Biochemist: The target is the ribosomal silencing factor RsfS from Actinomycetota, with this sequence: MSHSSKSTDVVLEAAAAASSKKAERIEILDVSSLLVITDHFLICSGNTERQVRGISDEIERKLREERGLKPARREGERESRWIVLDFVDFVVHVFHEEERDYYDLERLWSDAPKVPFEDVWEGTDESAAAEATQAS

The starting binder is a nanobody: QVQLVESGGGLVQAGGSLRLSCAASGITFSYLHMAWYRQDPGKQRALVARINFSGSTNYDDSVKGRFTISRDNAKNTVHLQMNSLKPEDTAVYYCNAIFVPFPPHYWGQGTQVTVSS

Folding the sequences together gives this model.
């Protein structure tokens, strides 16, 4: 219960990191009622292997620096077409868009509720984002 | 505990056929994405064919039209029908599963396929 709420805050920070690297189709699935081994999936996409790696690296860097978290396991970094970062309470999936279409995790887990995420890095509000960065 | 057990490998003449089978246990099979990889001597494992949870397939270009991957969710098995075999298909073939909730690829022990000219 409180564990899930804390995990939600962290996964939203991971989603924001993915967004800062222009990840597409950022989705957060609450799988806690369907699975015992984790609470959330963060699923996002890049258009190239380089972008997939960049998204994954930024998520890892952000959570390490802001929360002292590192993934318990990581998979797929060499090919950078489907990188998995296992943070235990949530699992990050960074796909090349072609692999995402193949694995179709949203359909596989269609019974999982989605956690709302408002994407700040859509490129439509740079002046507001710049002001927020400047105020820090 | 997830186990993948392969069978069906062996020695066959060029132009012949083999059917590899992989039985999965210890996990809900309908959640698995299944694949066959092969490993040539001194090389890393390479994807041959894959089939997702709903039956969609992809193939390496070198086997398209010759190999067919299929799954039987009632029997918890995945198969690789290998037709028109060539000496270049000689390798150890590995069954692979991904249980998407996380984290690891699961691997079988491998089965040798040897194609003689």
């Amino acid at each position: 219960m409180s564990h899930s709420s804390k995990s939600t805050d962290v996964v939203l920070e991971a989603a924001a990191a993915a967004s800062s690297k222009k990840a597409e189709r950022i989705e957060i699935l609450d799988v806690s009622s369907l699975l015992v081994i984790t609470d959330h999936f963060l699923i996002c996409s890049g258009n190239t292997e380089r972008q997939v790696r960049g998204i994954s690296d930024e998520i890892e860097r952000k959570l390490r620096e802001e929360r002292g978290l590192k993934p318990a396991r990581r998979e797929g970094e060499r090919e950078s077409r489907w990188i998995v970062l296992d943070f235990v309470d949530f699992v990050v999936h960074v796909f090349h868009e072609e692999e995402r279409d193949y694995y179709d995790l949203e359909r596989l887990w269609s019974d999982a509720p989605k956690v709302p995420f408002e994407d700040v890095w859509e490129g439509t509000d740079e002046s507001a984002a710049a002001e927020a960065t400047q105020a820090s | 505990q997830v186990q993948l057990v392969e069978s069906g490998g062996g020695l066959v003449q060029a132009g012949g056929s083999l059917r590899l089978s992989c039985a999965a246990s210890g996990i809900t099979f309908s959640y698995l994405h299944m694949a066959w990889y092969r490993q040539d001597p001194g090389k890393q494992r390479a994807l041959v064919a894959r089939i997702n949870f709903s039956g969609s397939t992809n193939y390496d270009d070198s086997v398209k039209g010759r190999f067919t991957i299929s799954r039987d969710n009632a029997k918890n098995t995945v198969h690789l029908q290998m037709n028109s075999l060539k000496p270049e298909d000689t390798a150890v073939y590995y069954c692979n599963a991904i249980f998407v909730p996380f984290p690891p690829h699961y691997w079988g022990q491998g089965t040798q396929v040897t194609v003689s000219s």

How does it sit?

Structural biologist: Every structure and binding change here is a computational prediction, not an observation. Numbering runs sequentially along each chain, not by an antibody scheme. The binder's CDR1 meets the target's Tyr103, Leu108 and Trp109, CDR2 gathers around its Tyr102, and CDR3 lies across its strands and neighbouring loops. Each design alters the parent, the best so far.

Biochemist: In CDR3, Pro103 rests on the target's Arg73, while Pro104 has no lasting contact. Tell me plainly whether p.Pro103Gly with p.Pro104Glu helps or harms.

Structural biologist: It helps predicted binding greatly and becomes the parent. Glu104 forms a salt bridge with Arg73, while Gly103 only grazes the target's Glu75, Trp82 and Val84. Charge pairing or a freer loop could be responsible; the swaps aren't separated.

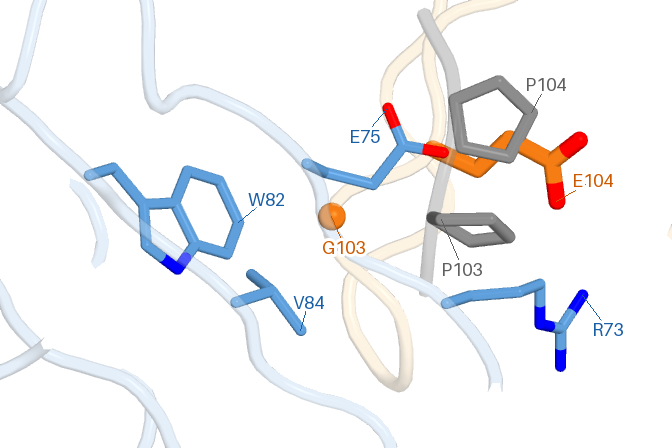
The p.Pro103Gly and p.Pro104Glu swaps near target Arg73, Glu75, Trp82 and Val84, with old side chains gray, new ones orange and target residues blue. Dashes in these pictures mark polar contacts in a single prediction; the text counts only contacts that most of the models share.

Biochemist: CDR2's Arg50 forms a salt bridge with the target's Glu99 and touches its Tyr102. CDR3's Pro101 contacts target Ile37, Phe41 and Trp109, with a backbone hydrogen bond to His93. Would ordering p.Arg50Lys with p.Pro101Lys give me a better binder?

Structural biologist: No, a far worse one is predicted, with no reliable placement on the target. Lysine may replace arginine's forked head poorly, or bring unwelcome charge into proline's nonpolar site.

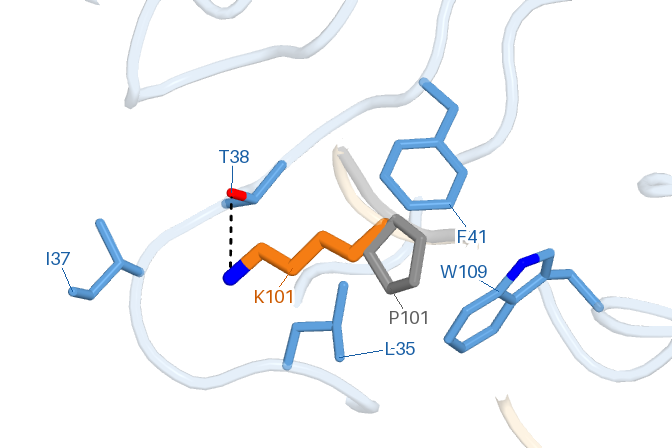
The p.Pro101Lys swap with target Leu35, Ile37, Thr38, Phe41 and Trp109.

Biochemist: CDR2's Asn58 touches the target's Tyr102, and CDR3's Phe102 lies against its Ile37, Arg73, Asp86 and Val91. Can p.Asn58Gly with p.Phe102Tyr out-bind the parent?

Structural biologist: No, it falls short in the prediction. The tyrosine keeps those neighbours and adds a hydrogen bond to Ile37's backbone, but Gly58 loses contact. That loss, or the cost of burying a hydroxyl, may outweigh the bond.

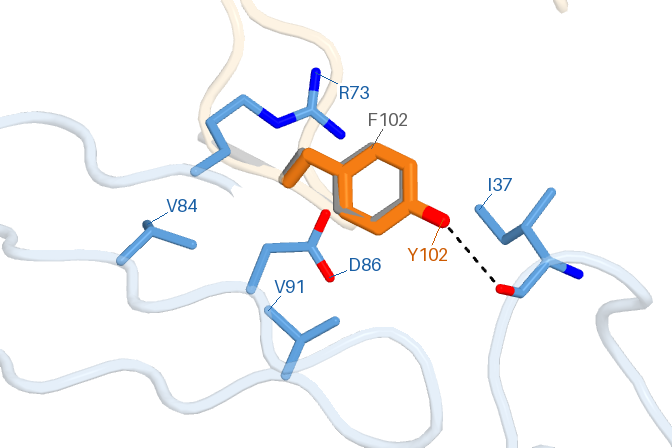
The p.Phe102Tyr swap with target Ile37, Arg73, Val84, Asp86 and Val91.

Biochemist: CDR3's Val100 sits among the target's Trp82, Leu105, Leu108 and Trp109, and Arg50 still pairs with Glu99. Should I prioritize p.Arg50Ile with p.Val100Trp?

Structural biologist: No, deprioritize it; predicted binding falls steeply, and the pose is uncertain. Isoleucine cannot make the salt bridge, and tryptophan may overfill the pocket. Either could suffice.

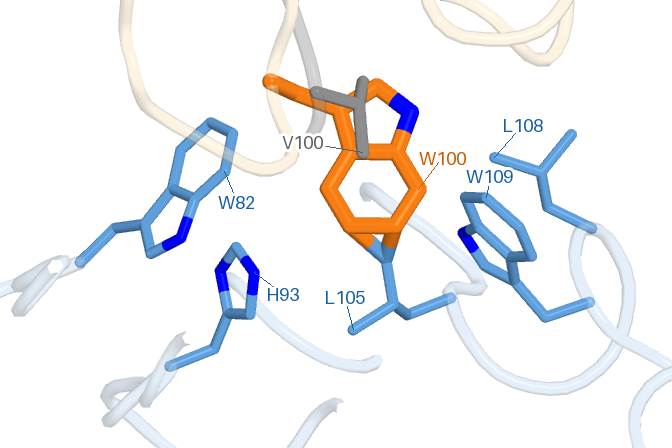
The p.Val100Trp swap with target Trp82, His93, Leu105, Leu108 and Trp109.

Biochemist: CDR1's Tyr31 covers the target's Leu35, Leu108 and Trp109. What's p.Tyr31Val likely to do to binding?

Structural biologist: Likely diminish it. Val31 keeps Leu108 and Trp109 but misses Leu35, and the binder's Val100 and Pro101 both leave Trp109. In this parent, the ring may help seat CDR3.

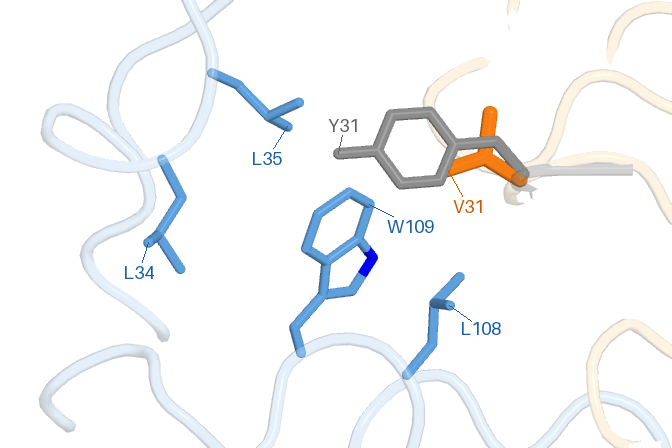
The p.Tyr31Val swap with target Leu34, Leu35, Leu108 and Trp109.

Biochemist: CDR3's Ile98 leans on the target's Trp82 and Tyr103. Will p.Ile98Asp let the binder engage more strongly?

Structural biologist: No, about as strongly by prediction, so the parent stays. Asp98 keeps Trp82 and hydrogen-bonds to Tyr103, while the binder's Phe99 and Pro101 slip off target Ile37. Gains and losses may cancel.

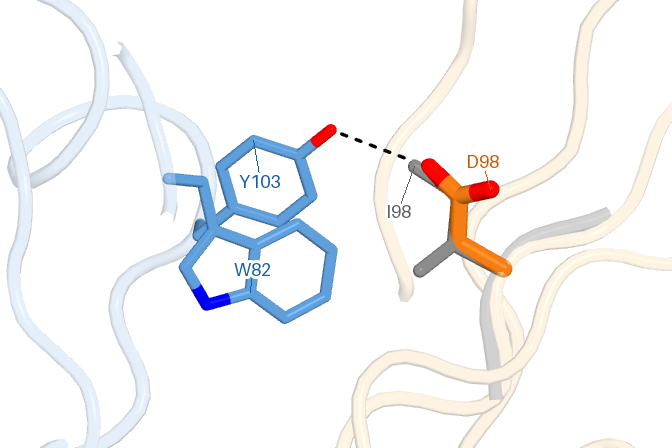
The p.Ile98Asp swap with target Trp82 and Tyr103.

Biochemist: CDR1's His33 touches the target's Tyr103 and hydrogen-bonds to its backbone, while Arg50 holds Glu99 and Tyr102. Does p.His33Lys with p.Arg50Lys help or harm?

Structural biologist: It harms predicted binding severely, leaving no trustworthy pose. Every design replacing Arg50 has fared this way, suggesting that charge alone cannot stand in for arginine. But each carries another swap, and losing histidine's ring could matter here.

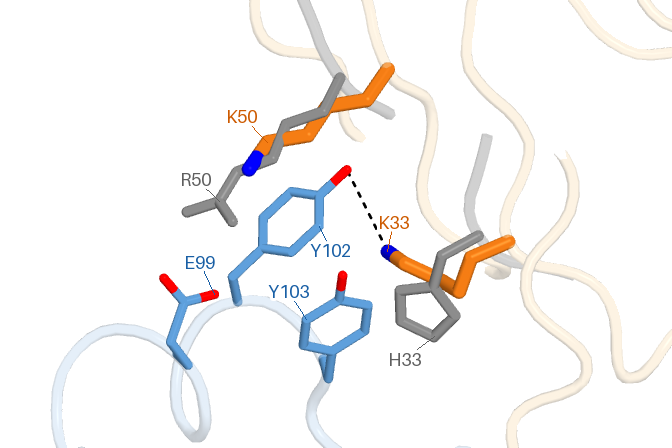
The p.His33Lys and p.Arg50Lys swaps with target Glu99, Tyr102 and Tyr103.

Biochemist: CDR2's Phe53 meets the target's Asp104, Arg107 and Leu108, and Phe102 still meets its Ile37, Arg73, Asp86 and Val91. Would ordering p.Phe53His with p.Phe102Leu give me a better binder?

Structural biologist: Yes, a better one is predicted, and it becomes the parent. His53 keeps Asp104 and Leu108. Leu102 keeps Ile37 and Val91 and gains a backbone hydrogen bond to Arg73. Histidine may suit that charged rim, or leucine may let the backbone settle; neither earns the credit alone.

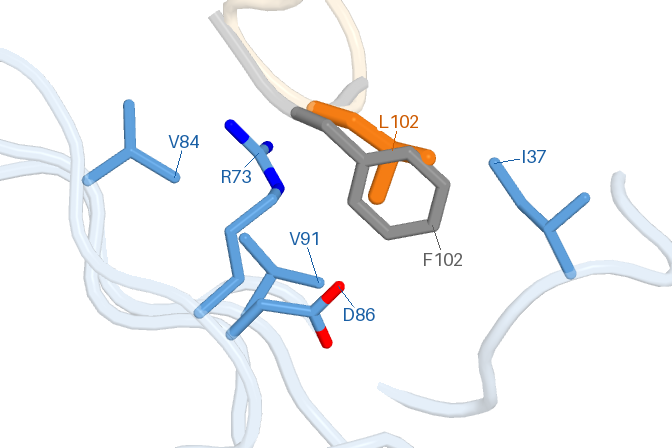
The p.Phe102Leu swap with target Ile37, Arg73, Val84, Asp86 and Val91.

Biochemist: CDR2's Ile51 makes a backbone hydrogen bond to the target's Tyr102. Can p.Ile51Trp out-bind the parent?

Structural biologist: No, it is predicted to fall short. Trp51 merely brushes Tyr102, the binder's Ser56 takes over the bond, and His53 leaves target Asp104. The bulky ring may be distorting CDR2.

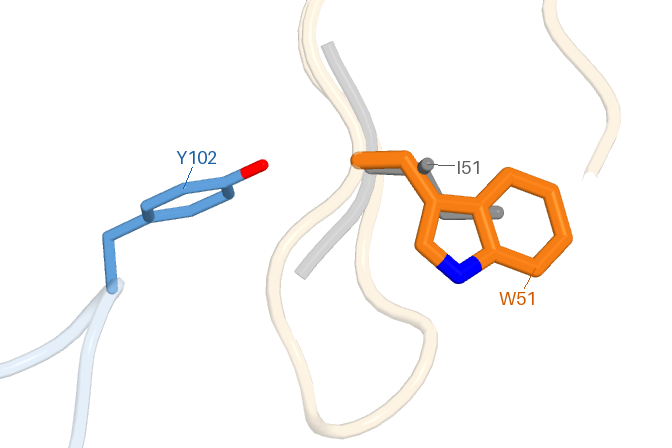
The p.Ile51Trp swap with target Tyr102.

Biochemist: Tyr31 covers the target's Leu35, Leu108 and Trp109, now also hydrogen-bonding to Trp109. Should I prioritize p.Tyr31Lys?

Structural biologist: No, deprioritize it; computed binding falls sharply. Lys31 still touches Leu108 and Trp109 and bonds to Leu108's backbone, but Leu35 is lost, and the binder's Val100 shifts from Leu108 and Trp109 toward Trp82 and Tyr103. A charge probably suits this greasy patch poorly.

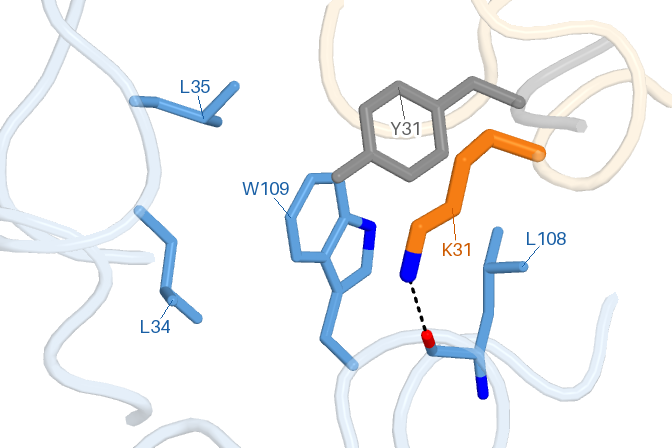
The p.Tyr31Lys swap with target Leu34, Leu35, Leu108 and Trp109.

Biochemist: In the parent, Val100 touches the target's Leu105, Leu108 and Trp109. What's p.Val100Leu likely to do?

Structural biologist: Likely enhance binding greatly, making this the new parent. Leu100 gives up Trp109 but spans Trp82, Tyr103, Leu105 and Leu108. The binder's His33 gains a hydrogen bond to target Tyr102, and Asn52 to Tyr103's backbone, though Ile51 loses its bond. This swap comes alone, and its longer nonpolar side chain probably fills the pocket better.

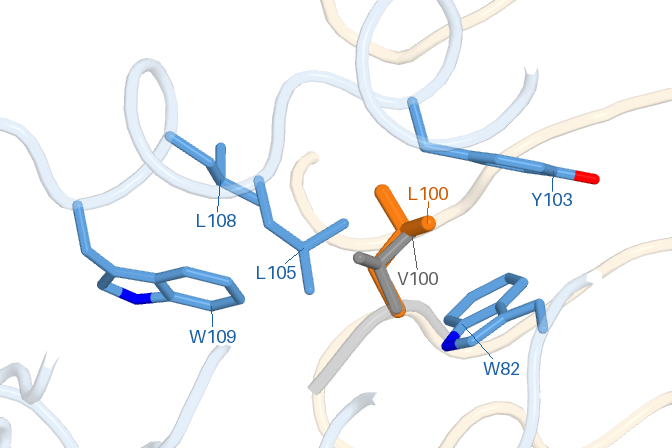
The p.Val100Leu swap with target Trp82, Tyr103, Leu105, Leu108 and Trp109.

Biochemist: Leu102 touches the target's Ile37 and Val91 and bonds through its backbone to Arg73, which Glu104 now simply lies against. Will p.Leu102Phe with p.Glu104Val engage more strongly?

Structural biologist: No, about as strongly in the prediction, so neither is kept. Phe102 retains Ile37 and Val91 and trades the Arg73 bond for contact with Asp86; Val104 still touches Arg73. Unless the swaps offset each other, neither leucine nor the negative charge seems essential here.

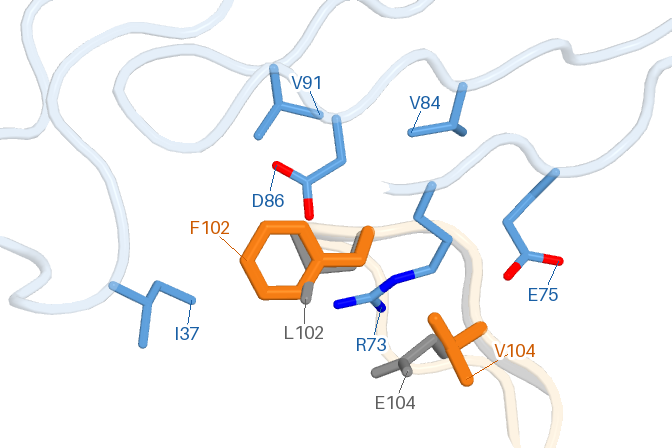
The p.Leu102Phe and p.Glu104Val swaps with target Ile37, Arg73, Glu75, Val84, Asp86 and Val91.

Biochemist: Ile51 now only skims the target's Tyr102. Tell me plainly whether p.Ile51Leu helps or harms.

Structural biologist: Neither, really, as modelled, and Ile51 stays. Leu51 restores the backbone hydrogen bond to Tyr102, so that bond apparently adds little. Side-chain size may matter more here.

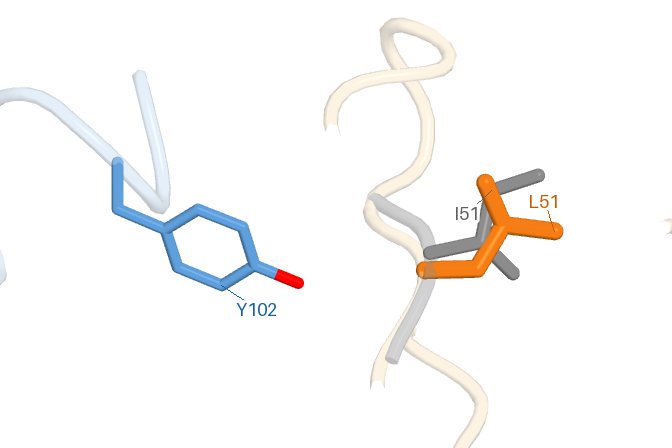
The p.Ile51Leu swap with target Tyr102.

Biochemist: Tyr31 still lies over the target's Leu35, Leu108 and Trp109. Would ordering p.Tyr31Ile give me a better binder?

Structural biologist: No, an equivalent one is expected, so Tyr31 remains. Ile31 touches only Leu108, and the contacts don't explain why it escapes valine's penalty. Perhaps this parent, with Leu100, depends less on the ring.

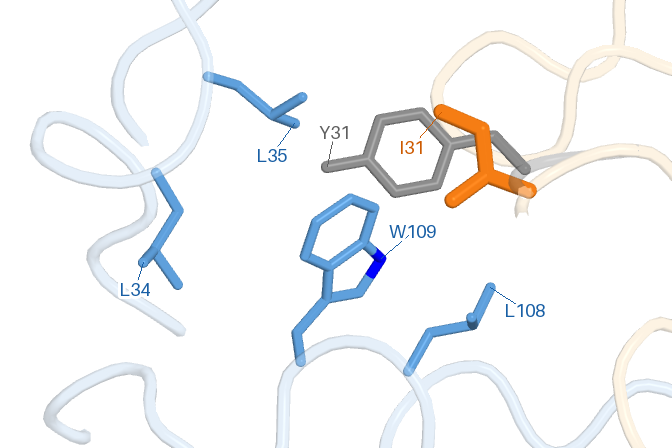
The p.Tyr31Ile swap with target Leu34, Leu35, Leu108 and Trp109.

Biochemist: CDR2's Ser54 hardly reaches the target's Arg107. Can p.Ser54Thr out-bind the parent?

Structural biologist: No, a tie is predicted, and Ser54 stays. Thr54 does settle against Arg107, but a small contact at the rim probably buys little.

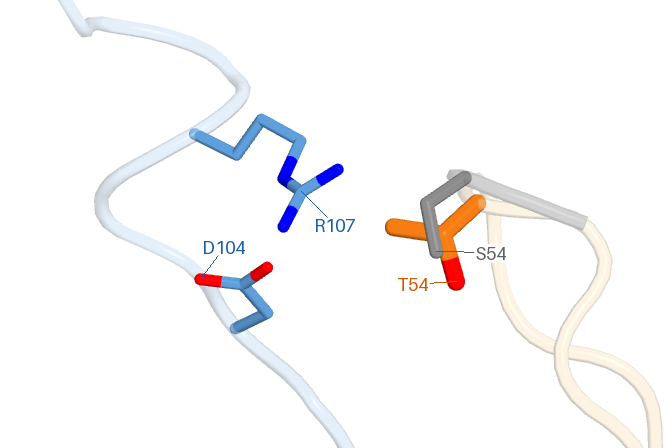
The p.Ser54Thr swap with target Asp104 and Arg107.

Biochemist: Which design is best overall?

Structural biologist: The one carrying p.Phe53His, p.Val100Leu, p.Phe102Leu, p.Pro103Gly and p.Pro104Glu. It is predicted to bind far better than the start, with a confidently modelled interface. Its sequence is: QVQLVESGGGLVQAGGSLRLSCAASGITFSYLHMAWYRQDPGKQRALVARINHSGSTNYDDSVKGRFTISRDNAKNTVHLQMNSLKPEDTAVYYCNAIFLPLGEHYWGQGTQVTVSS

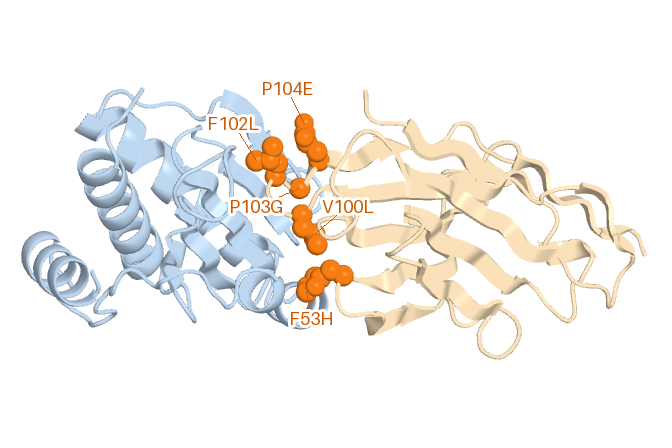
The whole final complex, with the target pale blue, the binder pale orange and side chains that differ from the start as orange spheres.

Biochemist: What does this target want from a binder?

Structural biologist: The predictions favor a nonpolar CDR3 core, most clearly leucine at binder position 100, among the target's Trp82, Tyr103, Leu105 and Leu108. Beside it, Pro101 covers target Ile37, Phe41 and Trp109, and leucine, or perhaps phenylalanine, at 102 meets Ile37 and Val91. Gly103 with Glu104 is favored over the prolines, though the charge may be dispensable.

They also favor keeping the binder's Arg50 against target Glu99, with His33, Asn52 and His53 hydrogen-bonding along the target's Tyr102 to Asp104. Binder position 31 suits tyrosine, or isoleucine in the Leu100 parent, and 51 a medium aliphatic side chain.

They disfavor lysine or valine at 31 and tryptophan at 51. Replacing Arg50, lysine at 33 or 101, tryptophan at 100, glycine at 58 and tyrosine at 102 are suspect, but only from paired swaps. An added hydrogen bond or rim contact does not by itself promise stronger predicted binding.